# Point mutations in a nanobody directed at a bacterial HEPN domain protein

The nanobody covers a largely helical surface of its target, a bacterial HEPN domain-containing protein. Helical segments from near both ends of the chain form the site, where glutamates and lysines lie alongside nonpolar side chains. All structures and outcomes described here are model predictions, and none comes from experiment.

Target sequence: MKESLQSLIDKASRSLKAAERLLEERDFDFSASRSYYAMFYMAEALLFSKGLSFSKHSAVISAFYEYFVKPGIFPKELHQAFHHAFEQRQEGEYGFTRPFPEEEAQALLQKAKEFVEELKAHLVKGF

Starting nanobody sequence: EVQLVESGGGLVQAGGSLRLSCVASGIIDSGDVLAWYRQPPGNERDWVATISIRRTDYADSVKGRFTVSRDNAKNTLYLQMNSLEPEDTATYYCWDLDLAIWGQGTLVTVSS

Predicted complex (target, then binder):
Amino acid sequence: MKESLQSLIDKASRSLKAAERLLEERDFDFSASRSYYAMFYMAEALLFSKGLSFSKHSAVISAFYEYFVKPGIFPKELHQAFHHAFEQRQEGEYGFTRPFPEEEAQALLQKAKEFVEELKAHLVKGF
Amino acid sequence: EVQLVESGGGLVQAGGSLRLSCVASGIIDSGDVLAWYRQPPGNERDWVATISIRRTDYADSVKGRFTVSRDNAKNTLYLQMNSLEPEDTATYYCWDLDLAIWGQGTLVTVSS
Repeated sequence: MKESLQSLIDKASRSLKAAERLLEERDFDFSASRSYYAMFYMAEALLFSKGLSFSKHSAVISAFYEYFVKPGIFPKELHQAFHHAFEQRQEGEYGFTRPFPEEEAQALLQKAKEFVEELKAHLVKGF
Repeated sequence: EVQLVESGGGLVQAGGSLRLSCVASGIIDSGDVLAWYRQPPGNERDWVATISIRRTDYADSVKGRFTVSRDNAKNTLYLQMNSLEPEDTATYYCWDLDLAIWGQGTLVTVSS
């Protein structure tokens, strides 16, 4: 339990640092990908603390909403940011027809930082 | 390996103030989520306060009386405790969520 939980928290934190480095290097699509993974690992950590785990990314996103947003623990804006980041990571339009915008990568990283901070603050109360 | 050391505990009369410090033996990332907990004698450990980059949070029982702060240059976490009550008597611990480490605690005793 605690080893797996701490591993997920560590992955979230390392993903944020990677996203920031990639943004500074102007690798915007890779930065956005790492921003998404920061949110994903942090959501997994939170769900894991409740004894839940899922094999699919979409299931993690849906479970975060069902268990933490729908009951009012977190605002809907956090789920919206999480889902948006997932869609942006998979969006083929940026990869083929145009480069991933710098402003979008910056916004995703900022949202990922806020998301991770909010979930960590909640998790700490249960220790 | 980073270690956390709490200090500043002691005996104080109700209505008094104390300031606790938690000093890290190494560098603490400014993005780490840091917290204070307390364990009253013979009871379970309770969350007291949390600080991160953009937010502070407090347990209802201490809100308005306690203030958490940090000095990243000194790798130090603080807890300013005002208007102390006998129910605040406990061993106070600091915690770094990102490193998963606890301090050894500092005892605060509030007398009537």

Residues are numbered sequentially along each chain, without an antibody numbering scheme. Every mutation is in the binder, and each mutant is compared with the parent, the best design up to that point. A mutation is carried forward only where stated.

## 1. I53R

I53 in CDR2 hydrogen-bonds to target E117 through its backbone. The arginine mutant ranks far lower than the parent. The backbone bond persists, so the contacts do not explain the drop.

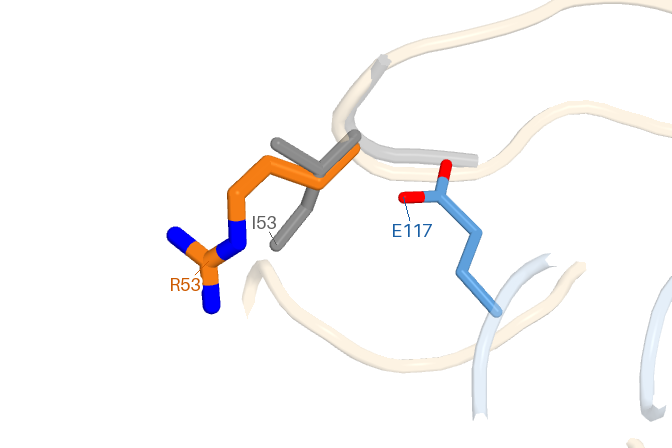
I53R beside target E117, with the old side chain in gray, the new one in orange and the target residue in blue. Here and below, any dashes link polar atoms that lie close in one sampled model; some don't hold up in repeat predictions, and the text doesn't count them.

## 2. R54Y

R54 in CDR2 lies against target E114 and E117, holds E117 by a salt bridge and a backbone hydrogen bond, and also bonds to the backbone of target K113. Tyrosine is computed to be strongly unfavorable. It keeps the backbone bond to E117 and finds a hydrogen bond to target Q110, but loses the salt bridge and the K113 and E114 contacts. A neutral ring probably suits this acidic patch less well than arginine does.

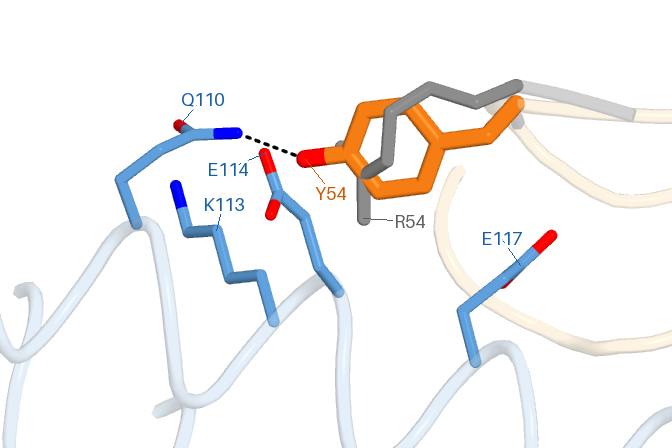
R54Y with target Q110, K113, E114 and E117.

## 3. D98V

In CDR3, D98 forms a salt bridge with target K120, a hydrogen bond to target S13 and a backbone hydrogen bond to target Q6. With valine here, the design ranks much lower. The mutant cannot be placed reliably on the target, plausibly because valine can replace neither of the carboxylate's polar interactions.

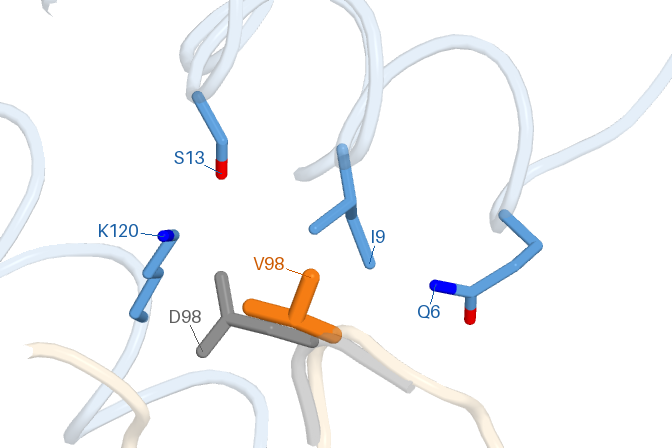
D98V with target Q6, I9, S13 and K120.

## 4. D57S

D57 in CDR2 only grazes target A121. Its replacement by serine is computed to be highly unfavorable, and the binding arrangement becomes uncertain. So slight a contact does not account for this, although the negative charge may help by attracting nearby target K125.

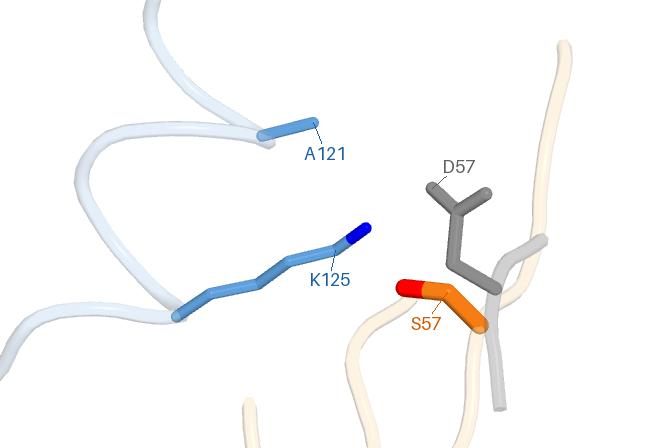
D57S near target A121 and K125.

## 5. L97N

L97 in CDR3 rests against target K120, V124 and F127, while its backbone hydrogen-bonds to target Q6. The asparagine mutant ranks far lower, and no dependable complex emerges. A polar amide is likely a poor substitute for leucine against valine, phenylalanine and the aliphatic stem of a lysine.

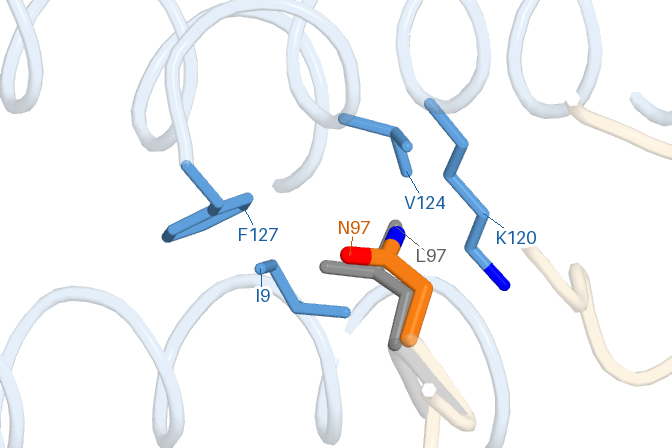
L97N, overlaid on the parent's pose, with target I9, K120, V124 and F127.

## 6. L34M

L34 in CDR1 has no consistent contact with the target. Methionine is computed to be strongly unfavorable. It makes no lasting contact either, but binder V33 and T50 now meet target V124 and A121, respectively, while binder R55 leaves A121. This position usually faces the nanobody core, so an indirect disturbance of the binding face is possible.

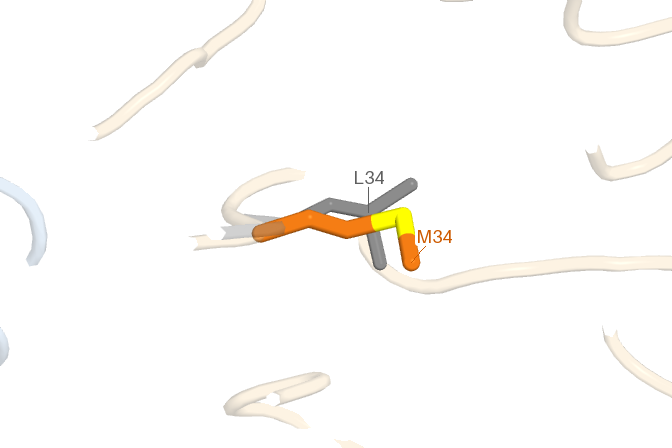
L34M, with no target residue close enough to be drawn.

## 7. A35F

A35 in CDR1 is in marginal contact with target V124. Introducing phenylalanine gives a much lower ranking and leaves the nanobody's placement unresolved. The ring is probably too large for the available space.

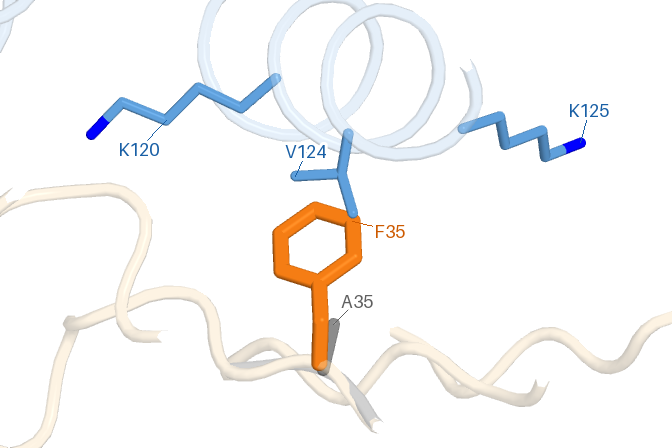
A35F, overlaid on the parent's pose, with target K120, V124 and K125.

## 8. S52G

S52 in CDR2 sits against target E117 and hydrogen-bonds to it. The glycine mutant ranks lower. Only a faint contact with E117 remains, which suggests that the serine hydroxyl is a useful partner for this carboxylate.

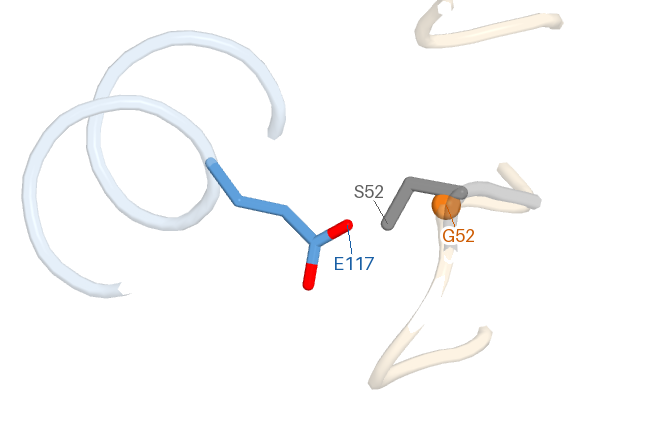
S52G beside target E117.

## 9. D98A

Alanine replaces D98, the CDR3 partner of target Q6, S13 and K120. The change is computed to be highly unfavorable. The backbone bond to Q6 survives and binder V33 gains contact with target V124, but the S13 hydrogen bond and K120 salt bridge disappear. Together with D98V, this points to a need for the carboxylate, since even a small nonpolar side chain fares badly.

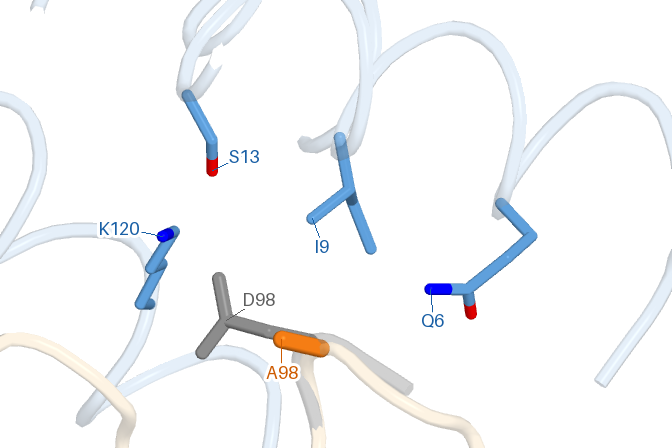
D98A with target Q6, I9, S13 and K120.

## 10. R55I

R55 in CDR2 lies along target E117 and A121 and forms a salt bridge with target E118. The isoleucine mutant ranks higher and becomes the parent. I55 gives up the salt bridge but touches all three residues and adds a backbone hydrogen bond to E117. Elsewhere, binder T50 meets A121, and binder D57 forms a salt bridge with target K125. A compact nonpolar side chain may let CDR2 settle more closely on the helix.

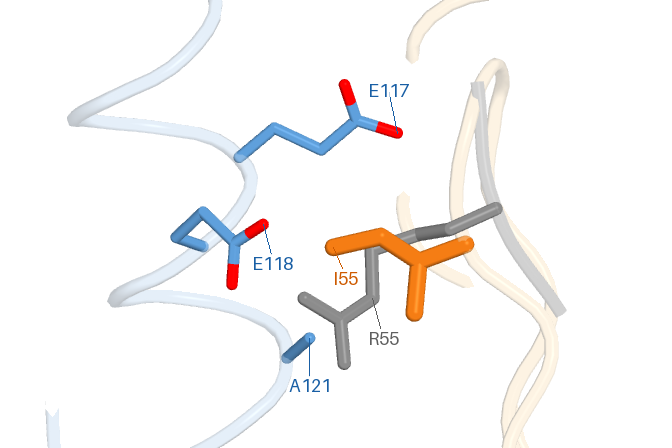
R55I with target E117, E118 and A121.

## 11. T50V

T50 in CDR2 contacts target A121 in the new parent. Valine is computed to be favorable and is carried forward with R55I. V50 reaches both A121 and target V124, and binder D57 now also rests against target K125. Exchanging a hydroxyl for a methyl group changes the size little and likely gives a better match to this nonpolar patch.

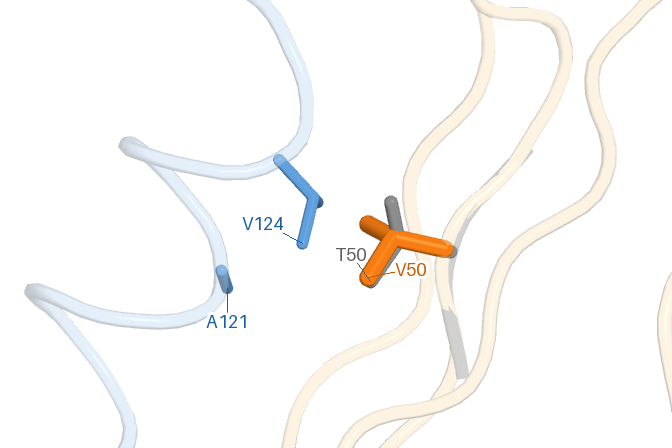
T50V with target A121 and V124.

## 12. W95Y

W95 in CDR3 leans on target F127, the last residue of the chain. With tyrosine the design ranks higher, so W95Y joins the parent. Y95 contacts the same phenylalanine. The smaller ring may fit more easily, but the contacts alone do not explain the gain.

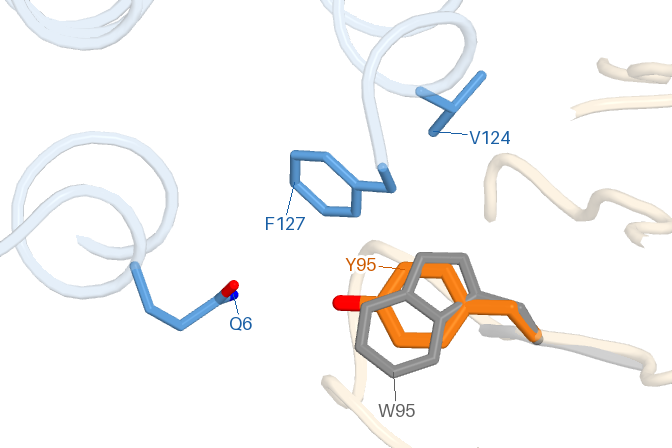
W95Y with target Q6, V124 and F127.

## 13. Y95T

Threonine takes the place of Y95, whose ring meets target F127. This mutation is computed to be unfavorable. T95 has no persistent target contact, although binder I55 regains a backbone bond to target E117 that comes and goes between models. Threonine is probably too short to reach F127 as the aromatic residues do.

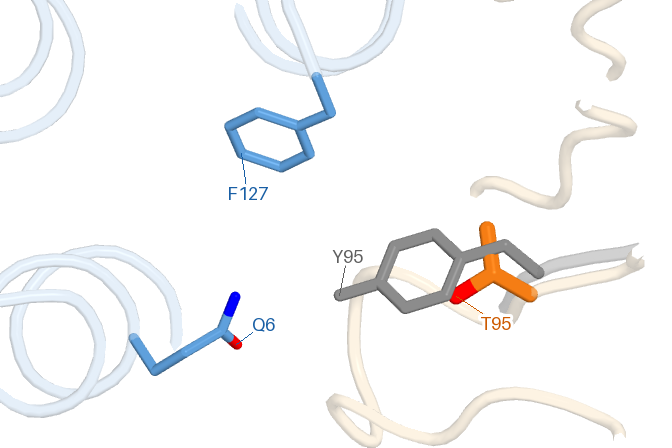
Y95T with target Q6 and F127.

## 14. Y95F

Phenylalanine removes only the hydroxyl from Y95, the neighbor of target F127. The ranking is essentially unchanged, and the parent keeps tyrosine. F95 preserves the F127 contact, suggesting that the six-membered ring matters and the hydroxyl adds little.

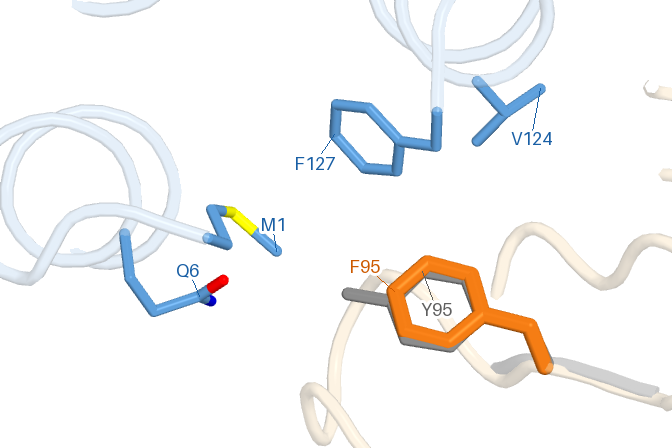
Y95F with target M1, Q6, V124 and F127.

## 15. V33W

V33 in CDR1 lies against target K120. The tryptophan mutant ranks far lower. W33 spreads across target E117, K120 and A121, but binder A35 loses target V124, binder V50 loses A121, and binder S52 no longer hydrogen-bonds to E117. The bulky indole appears to make its own contacts by displacing those of its neighbors.

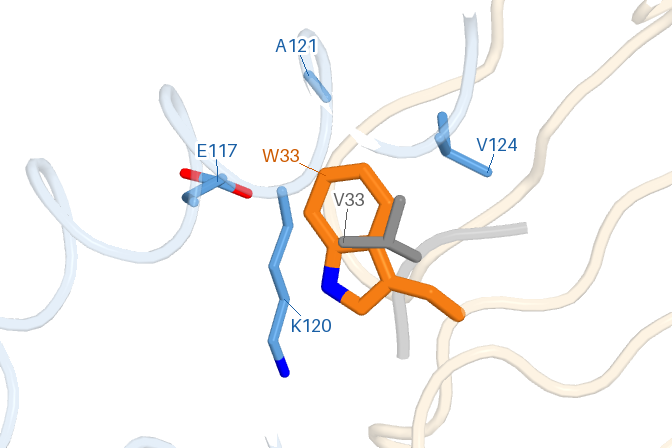
V33W with target E117, K120, A121 and V124.

## 16. S52R

Arginine replaces S52, which touches and hydrogen-bonds to target E117. The substitution is computed to be strongly unfavorable. R52 forms a salt bridge with E117, but binder I53 and R54 lose their backbone bonds to it, and R54 no longer nestles against it. With S52G, this suggests that the position needs a hydrogen-bond donor small enough to keep the loop close to the glutamate.

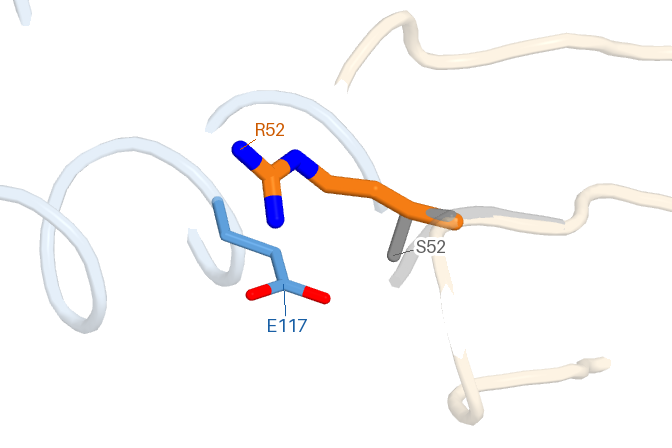
S52R beside target E117.

## 17. A35L

In the current parent, A35 in CDR1 sits against target V124. Leucine ranks lower. It retains that contact, and the backbone bond from binder I55 to target E117 reappears, but binder V50 parts from V124 and binder D57 loses its close fit against target K125. As with phenylalanine, extra bulk here probably crowds the interface.

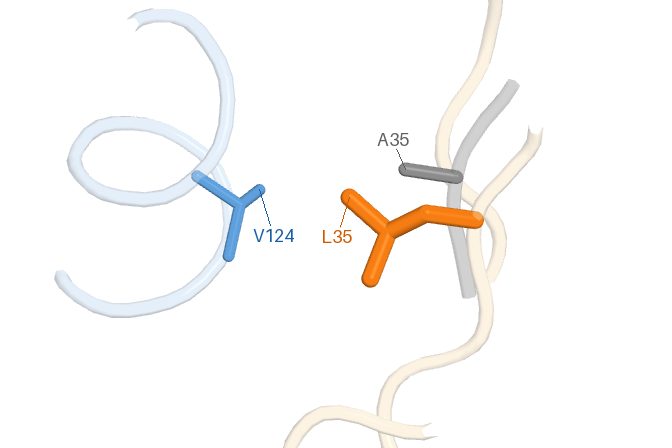
A35L beside target V124.

## The final design and what the target favors

The best design is the mutant from step 12, which carries T50V, R55I and W95Y. It ranks far higher than the starting nanobody, and its interface is predicted with confidence.

Final nanobody sequence: EVQLVESGGGLVQAGGSLRLSCVASGIIDSGDVLAWYRQPPGNERDWVAVISIRITDYADSVKGRFTVSRDNAKNTLYLQMNSLEPEDTATYYCYDLDLAIWGQGTLVTVSS

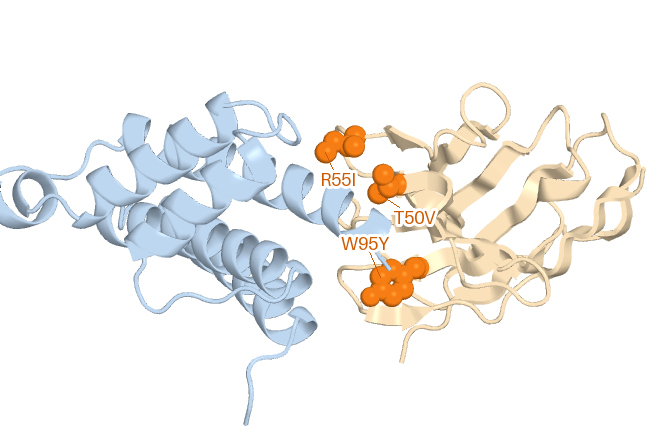
The whole final complex, with the target in pale blue, the binder in pale orange and the side chains that differ from the start as orange spheres.

The predictions favor a binder that covers target A121, V124 and F127 with nonpolar groups of well-matched size. Valine at binder position 50, isoleucine at 55, leucine at 97 and tyrosine or phenylalanine at 95 serve this purpose. Framework Y37, R45 and W47 also contact this end of the target, but no mutant tests them.

Around that patch, the models favor specific polar partners. Target E117 is held by a small hydroxyl side chain at binder position 52, the backbone of 53 and 54, and arginine at 54. Aspartates at binder positions 98 and 57 pair with target K120 and K125, respectively, whereas the salt bridge to target E118 appears dispensable.

The predictions argue against removing the charges at binder positions 54, 57 and 98, adding bulk at 33, 35 or 52, and giving up the hydroxyl at 52, the ring at 95 or the leucine at 97. They also favor keeping binder I53 and L34, for less evident reasons. On this surface, a larger side chain is expected to be a poor trade when it costs its neighbors their contacts.